The surface covered by this antibody Fv lay mostly along two helices in the core-binding domain of the tyrosine recombinase XerD from Rickettsia conorii. It offered tyrosine and histidine rings among many charged and polar side chains. All structures and outcomes described here were computed rather than measured, and real binding may differ.

Target sequence: MGFIAQFLEMLLAERALSKNSILSYKRDLFDFQNYLAKHKLSELNITTENIRDWIEYLASNDLQARSINRKISTIKSYYEFLI

Starting design, numbered sequentially along each chain: VH: QVQLVQSGAEVKKPGSSVKVSCKASGYTFTKHYISWVRQAPGQGLEYLGYIFPRNGKTNYNDKFKGRVTITADKSTSTAYMELSSLRSEDTAVYYCAREPKLGGPDQEYVWGQGTMVTVSS VL: DVVMTQSPLSLPVTLGQPASISCRSSQSVLSGDGDTFLYWFQQRPGQSPRRLIYKASNRDSGVPDRFSGSGSGTDFTLKISRVEAEDVGVYYCMQARYFPQTFGQGTKLEIK

The predicted pose of the binder on its target:
Amino acid sequence: MGFIAQFLEMLLAERALSKNSILSYKRDLFDFQNYLAKHKLSELNITTENIRDWIEYLASNDLQARSINRKISTIKSYYEFLI
Amino acid sequence: QVQLVQSGAEVKKPGSSVKVSCKASGYTFTKHYISWVRQAPGQGLEYLGYIFPRNGKTNYNDKFKGRVTITADKSTSTAYMELSSLRSEDTAVYYCAREPKLGGPDQEYVWGQGTMVTVSS
Amino acid sequence: DVVMTQSPLSLPVTLGQPASISCRSSQSVLSGDGDTFLYWFQQRPGQSPRRLIYKASNRDSGVPDRFSGSGSGTDFTLKISRVEAEDVGVYYCMQARYFPQTFGQGTKLEIK
Repeated sequence: MGFIAQFLEMLLAERALSKNSILSYKRDLFDFQNYLAKHKLSELNITTENIRDWIEYLASNDLQARSINRKISTIKSYYEFLI
Repeated sequence: QVQLVQSGAEVKKPGSSVKVSCKASGYTFTKHYISWVRQAPGQGLEYLGYIFPRNGKTNYNDKFKGRVTITADKSTSTAYMELSSLRSEDTAVYYCAREPKLGGPDQEYVWGQGTMVTVSS
Repeated sequence: DVVMTQSPLSLPVTLGQPASISCRSSQSVLSGDGDTFLYWFQQRPGQSPRRLIYKASNRDSGVPDRFSGSGSGTDFTLKISRVEAEDVGVYYCMQARYFPQTFGQGTKLEIK
């Protein structure tokens, strides 16, 4: 079982989040994983520069600021869970 | 209409370097990765690496081990690939390509016309 | 690196008959959210490659509907329902989930 699956189970069981919220978190985390794979980056060795580059990538894809902010919040929550 | 126009054919001696240009038009240059792919005569396609023009970040196929350098000039919407320490096996057609975005609706993969680089003594 | 293996490498086909090309990856190119980073390209003689299929099964704009892609995970197929003369060329699968992006060896489609 991967860390993303453990995190999503935690959100569902312990935070009482809606199914739609869980699906949004799932999409954000897998989008992030796909970015990491394209850039040959490890999620356990992510640097501040890597996150900044990721945000610049999201902005270049015509995502609305609201969508970018949601993805950032998801990633922050995920890393808080891992620590 | 997205278009990538590459520089002309080159004939080079072993040990020298070549720099191929790729001028982009018809889209916002900083919003898409540009990748470089080569094809030796009668052979398949081989990925060299990419650049993200907005921030200049690159990634290179380890097979080329420091011989390839990819750059971009935002002011001219032009990407460049330089291959150094040329060998006869580097003889190939070199393509630049605009990659689709990773998320959202997929966009067209667009290739340049190719640049023949011949390495011979 | 993810190894992409195509079969057959040479595919002589009679005009109007179907053609099928297999592509197998050494590891899954399916993301956890269901996107499959598998692409098919056509390279006609003397031309640059042209993308036909993106994310395993979606045709690019302007690609005739006789082309279809299928598969998931590690096993993928490109089908041409009725081969036409303009279909002559080399077909490549490519994975784009993991860097470096890698191509299959190519399948040369010829009219016999």

At the center of the interface, heavy-chain Tyr33, Tyr50, Phe52 and Leu102 together covered target Lys38, His39 and Tyr57, with salt bridges around them. The light chain lay against target Phe30, Asn34 and Ala37. Each mutant was made from the best design so far and compared with it.

Heavy-chain Lys101Leu was predicted to impair binding. This CDR-H3 lysine had rested against target Asn61 and formed a salt bridge with target Asp62. The mutant could not be placed reliably on the target, but a hydrocarbon side chain plausibly suited this polar edge poorly.

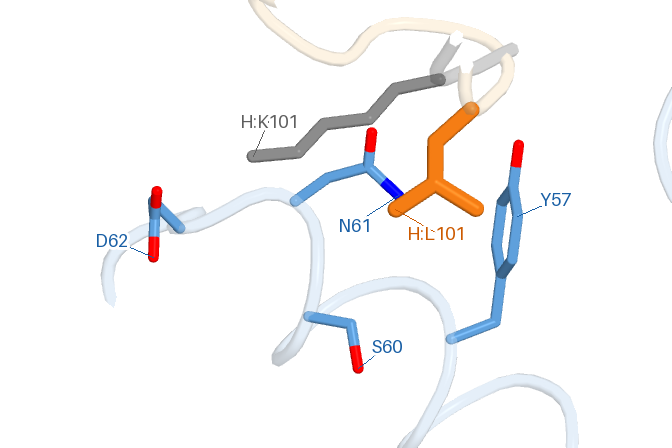
Heavy-chain Lys101Leu near target Asn61 and Asp62, with the old side chain gray, the new one orange and target residues blue. Dashes in these pictures mark polar contacts in a single prediction; the discussion ignores those that don't recur across predictions.

Light-chain Gly32Met was predicted to bind worse. The CDR-L1 glycine had only grazed target Lys26 and Phe30, and methionine gave no well-defined complex. The loop may have needed the small size or backbone freedom of glycine.

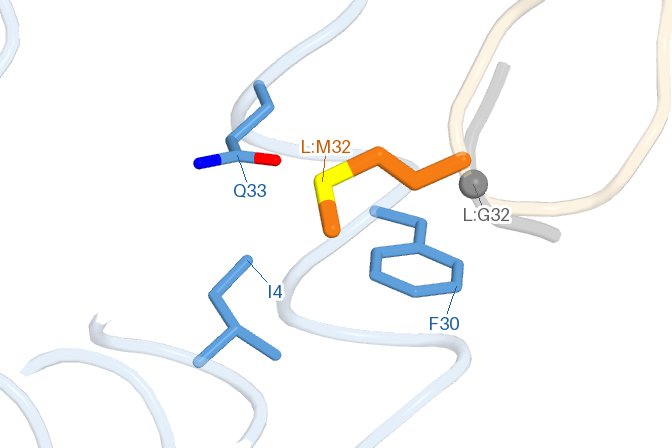
Light-chain Gly32Met near target Ile4, Phe30 and Gln33.

Heavy-chain Lys101Asn/Pro105Ala left predicted binding about the same and was not kept. Asparagine gave up the salt bridge but packed against target Asn61 and hydrogen-bonded to it, suggesting that a neutral polar group could serve here. Neither proline nor alanine made lasting target contact, and light-chain Arg97 lost its hydrogen bond to target Asn34.

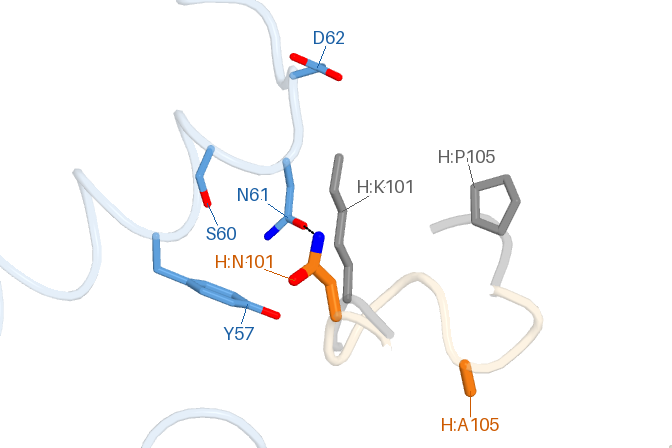
Heavy-chain Lys101Asn/Pro105Ala with target Tyr57, Ser60, Asn61 and Asp62.

With heavy-chain Tyr33Trp, the Fv was predicted to bind worse. The CDR-H1 tyrosine had fitted against target Lys38, His39 and Tyr57 while hydrogen-bonding to the histidine. Tryptophan is larger and lacks the hydroxyl, which may explain why no dependable binding arrangement emerged.

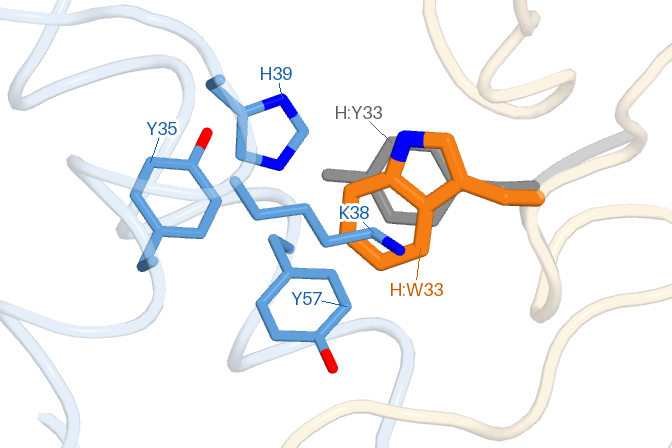
Heavy-chain Tyr33Trp among target Tyr35, Lys38, His39 and Tyr57.

At the same position, heavy-chain Tyr33Leu was predicted to impair binding. Leucine offered neither a flat ring nor a hydrogen bond for target His39, and its contacts remained uncertain. Hydrophobic character alone was apparently insufficient.

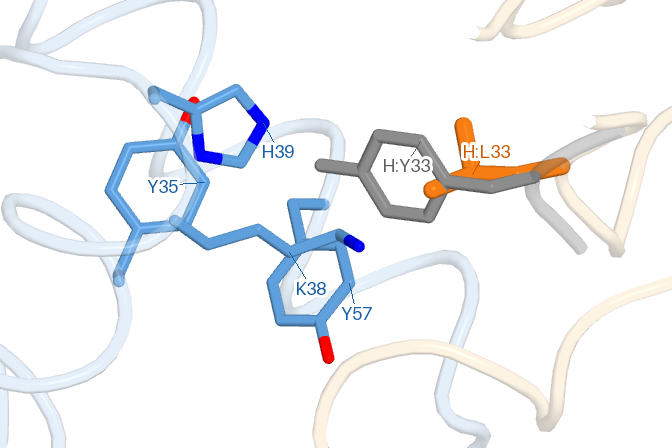
Heavy-chain Tyr33Leu, laid onto the earlier design's pose, near target Lys38, His39 and Tyr57.

The light-chain Phe99Ala mutant was predicted to bind worse. This CDR-L3 phenylalanine had leaned on target Lys40 and made a backbone-to-backbone hydrogen bond with target Ala37. Alanine retains those backbone groups, yet the mutant had no clear placement, suggesting that the ring mattered for packing or loop shape.

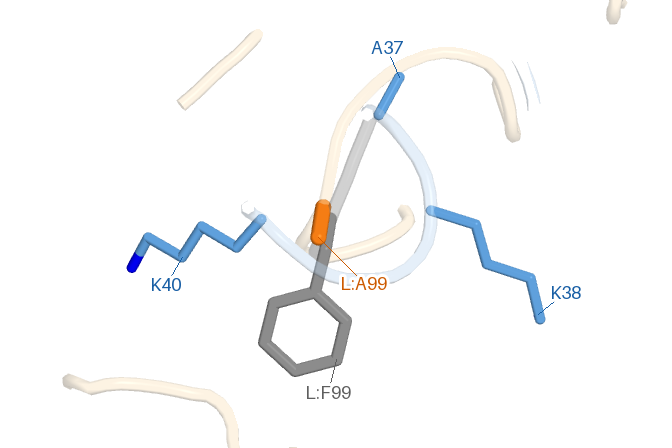
Light-chain Phe99Ala, superimposed on the earlier design's pose, near target Ala37, Lys38 and Lys40.

Heavy-chain Glu99Asp/light-chain Phe99Tyr was predicted to impair binding. Aspartate shortened the side chain that had formed a salt bridge with target Lys38, while tyrosine added a hydroxyl to the ring beside target Lys40. The resulting complex was uncertain, and either replacement could have been responsible.

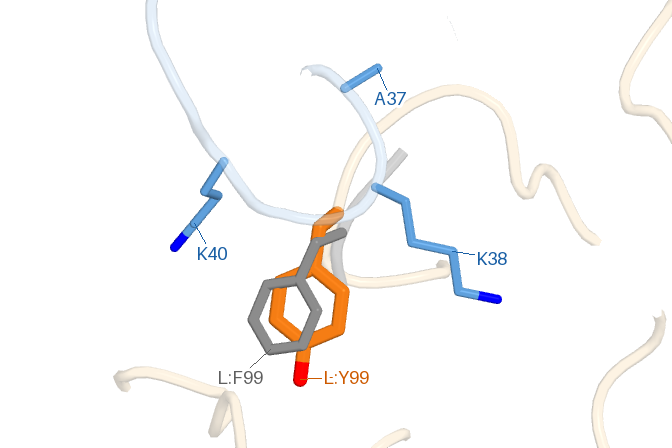
Light-chain Phe99Tyr near target Ala37, Lys38 and Lys40.

For light-chain Phe99Ile, the prediction was worse binding. No trustworthy contacts could be assigned, but branched isoleucine may have been unable to reproduce the flat surface that phenylalanine presented to target Lys40.

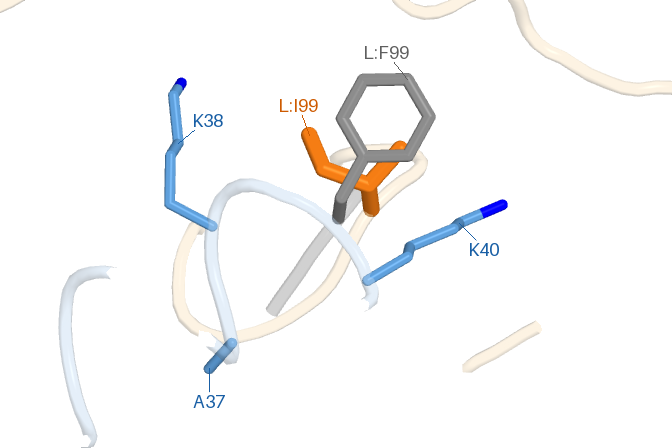
Light-chain Phe99Ile beside target Ala37, Lys38 and Lys40.

Heavy-chain Glu99Trp/Lys101Thr was predicted to bind worse. These replacements removed the CDR-H3 charges that had paired with target Lys38 and Asp62, and left the orientation of the Fv in doubt. Exchanging a lysine's acidic partner for a bulky ring was a plausible cost, although its effect was not isolated.

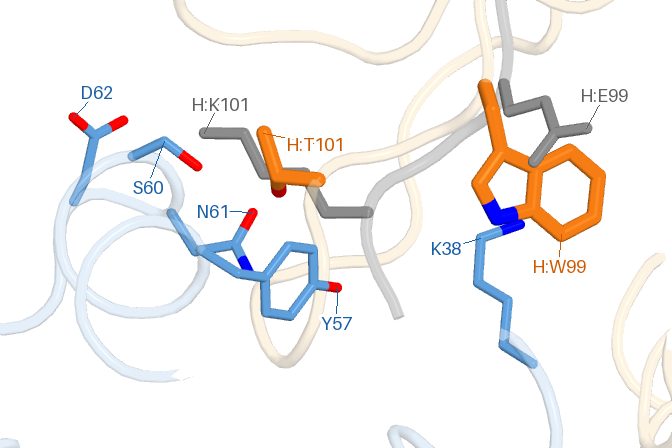
Heavy-chain Glu99Trp/Lys101Thr, laid onto the earlier design's pose, with target Lys38, Asn61 and Asp62.

Light-chain Ser31Leu made little difference to predicted binding and was not retained. Where serine had just reached target Asn34, leucine packed against target Phe30, Gln33 and Asn34, and light-chain Asp33 gained a salt bridge to target Lys26. However, heavy-chain Asn55 and Asn59 lost hydrogen bonds and heavy-chain Lys57 lost packing, perhaps offsetting the gains.

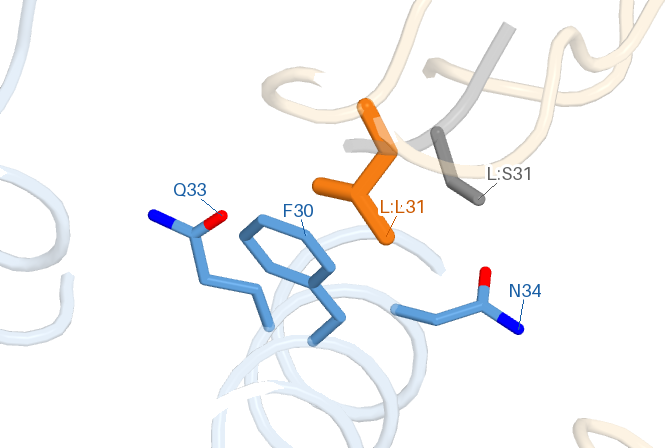
Light-chain Ser31Leu near target Phe30, Gln33 and Asn34.

Together, heavy-chain Lys57Arg/Lys101Gly were predicted to impair binding. Arginine kept the charge that had bridged target Glu49 and Asp53 but changed its geometry, while glycine removed the side chain facing target Asn61 and Asp62. The complex was poorly defined, and the two effects could not be separated.

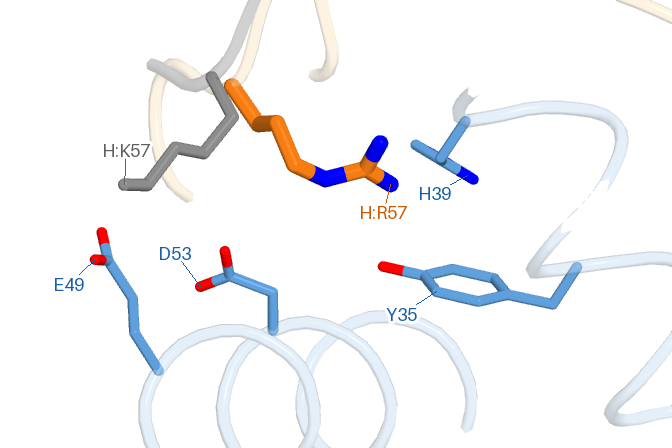
Heavy-chain Lys57Arg, superimposed on the earlier design's pose, near target Glu49 and Asp53.

Light-chain Gly32Ile was predicted to bind worse. Like methionine, isoleucine added bulk near target Phe30 without yielding a credible complex, reinforcing the inference that this loop position favored glycine.

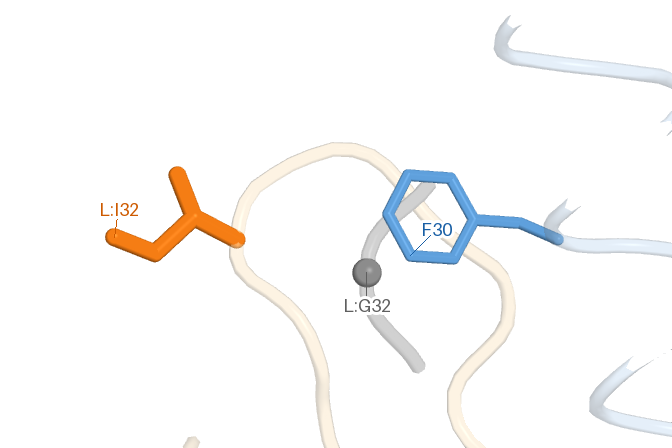
Light-chain Gly32Ile, laid onto the earlier design's pose, beside target Phe30.

Heavy-chain Gly103Asn was predicted to improve binding. The CDR-H3 glycine had only brushed target Tyr57, whereas asparagine packed against target Asp31. Heavy-chain Arg54 also gained contact with target Ser60. A modest polar side chain seemed to suit this polar patch, and the mutant became the best design so far.

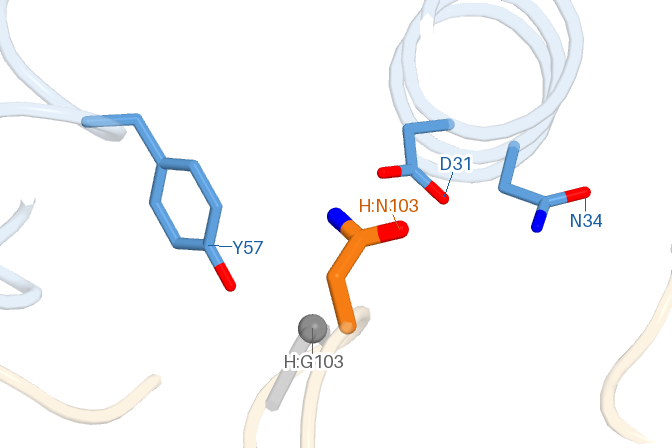
Heavy-chain Gly103Asn near target Asp31, Asn34 and Tyr57.

On that background, heavy-chain Arg54Tyr was predicted to bind better and was carried forward. Both side chains lay against target Glu56 and Ser60. Elsewhere, light-chain Tyr98 picked up packing against target Ala37, while heavy-chain Lys31 and Lys101 lost theirs against target Ser60 and Asn61. A rigid ring may have sat more favorably on the helix, but the contacts did not clearly explain the gain.

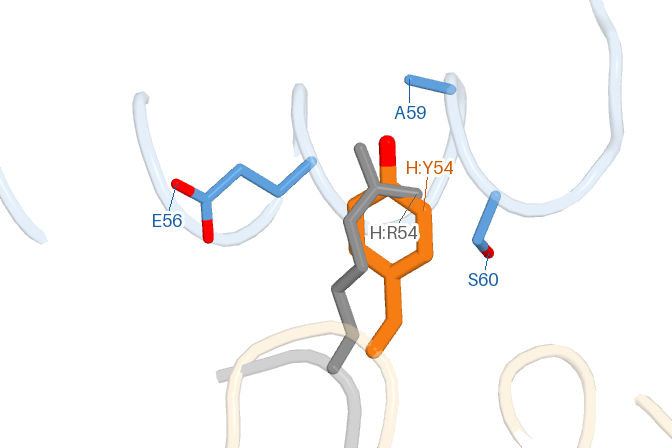
Heavy-chain Arg54Tyr near target Glu56, Ala59 and Ser60.

The replacement light-chain Asp33Trp was predicted to impair binding. Aspartate had touched target Phe30 and formed a salt bridge with target Arg27, though it lay near the like charge of target Asp31. Tryptophan spread over target Lys26, Arg27 and Phe30, but the wider packing and relief of repulsion apparently did not repay the lost salt bridge.

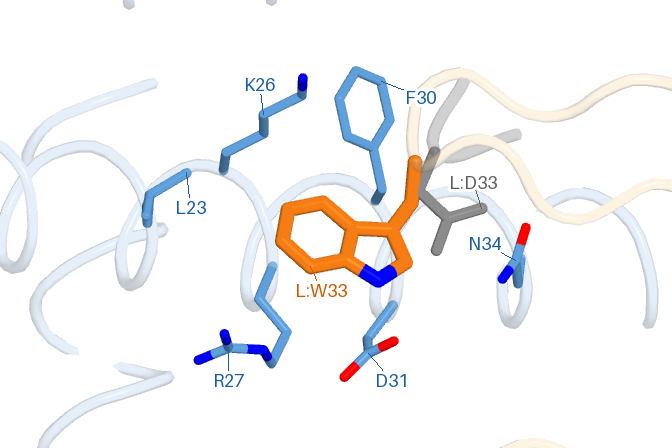
Light-chain Asp33Trp near target Lys26, Arg27, Phe30 and Asp31.

Heavy-chain Asn55Arg/Asn103Arg was predicted to bind worse. The arginines formed salt bridges with target Glu56 and Asp31, where the asparagines had supplied a hydrogen bond and packing, respectively. Meanwhile, heavy-chain Lys57 lost its salt bridge to target Glu49 and its packing against target Asp53. The new charge pairs may have been worth less than the contacts lost.

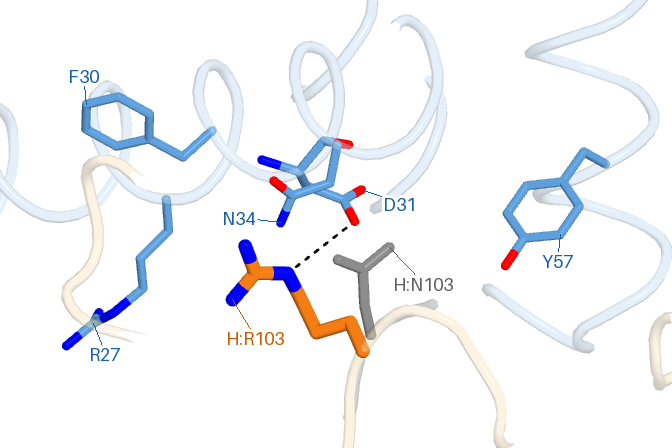
Heavy-chain Asn103Arg near target Phe30, Asp31, Asn34 and Tyr57.

Heavy-chain Asn59Leu/light-chain Phe37Gln was predicted to improve binding, and both replacements were kept. Leucine exchanged a hydrogen bond to the backbone of target His39 for packing against that residue. Glutamine made no persistent contact where phenylalanine had touched target Asn34, which now hydrogen-bonded to heavy-chain Asn103 and light-chain Asp33 instead of light-chain Arg97. Light-chain Asp33 also no longer crowded target Asp31, although light-chain Tyr98 lost its packing on target Ala37. The gain could have come from the leucine, the rearranged polar network or both.

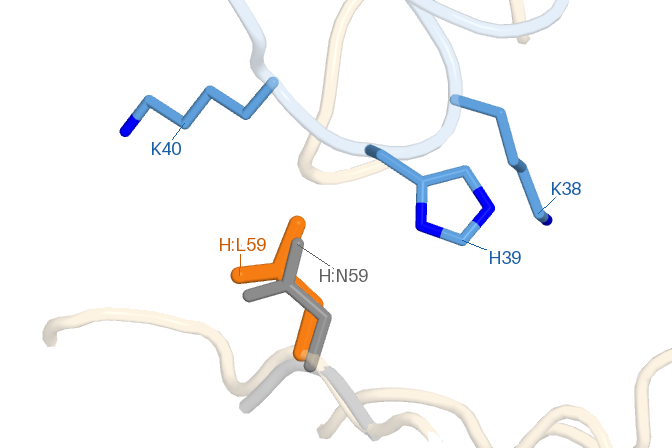
Heavy-chain Asn59Leu near target Lys38, His39 and Lys40.

With heavy-chain Leu59Asp/light-chain Ser31Thr, binding was predicted to be worse. Aspartate scarcely reached target His39, and threonine, like serine, only skimmed target Asn34. Heavy-chain Lys57 lost its salt bridge to target Glu49, while light-chain Asp33 lost its hydrogen bond and again approached target Asp31. Reduced packing on the histidine may have contributed, but neither replacement was tested alone.

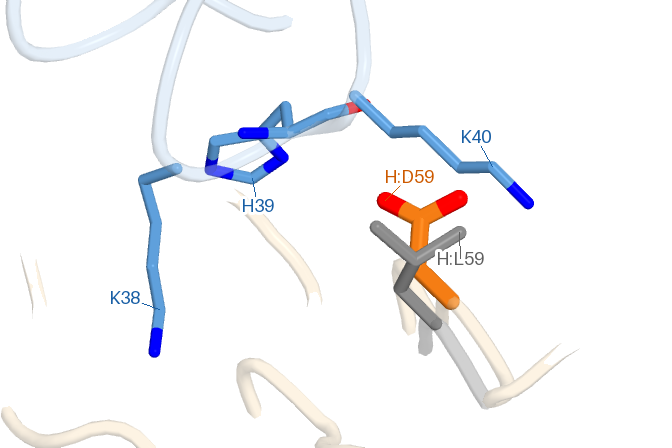
Heavy-chain Leu59Asp beside target Lys38, His39 and Lys40.

The best design overall combined heavy-chain Arg54Tyr/Asn59Leu/Gly103Asn with light-chain Phe37Gln. It was predicted to bind far better than the starting design, with moderate confidence in the modelled interface.

Final design: VH: QVQLVQSGAEVKKPGSSVKVSCKASGYTFTKHYISWVRQAPGQGLEYLGYIFPYNGKTLYNDKFKGRVTITADKSTSTAYMELSSLRSEDTAVYYCAREPKLNGPDQEYVWGQGTMVTVSS VL: DVVMTQSPLSLPVTLGQPASISCRSSQSVLSGDGDTQLYWFQQRPGQSPRRLIYKASNRDSGVPDRFSGSGSGTDFTLKISRVEAEDVGVYYCMQARYFPQTFGQGTKLEIK

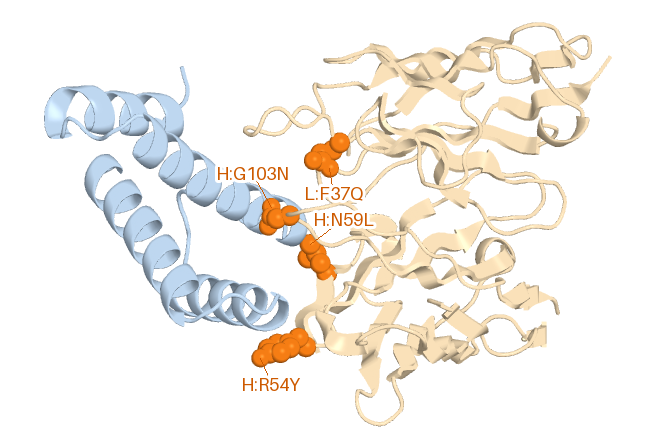
The whole final complex, with the target pale blue, the binder pale orange and side chains that differ from the start as orange spheres.

Against this target, the predictions favored an aromatic and hydrophobic center, with heavy-chain Tyr33, Tyr50, Phe52 and Leu102 covering target Lys38, His39 and Tyr57, and light-chain Phe99 against target Lys40. Complementary charges surrounded it: heavy-chain Glu99 and Asp62 met target Lys38 and Lys40, heavy-chain Lys57 met target Glu49 and Asp53, and heavy-chain Lys31 met target Asp62. At the edges, they favored tyrosine at heavy-chain position 54, asparagine at 103 and lysine, or possibly asparagine, at 101, along with heavy-chain Leu59 and light-chain Gln37 as a pair. They argued against replacing the rings of heavy-chain Tyr33 or light-chain Phe99, putting large hydrophobic side chains at light-chain positions 32 or 33, and adding salt bridges at the expense of established contacts.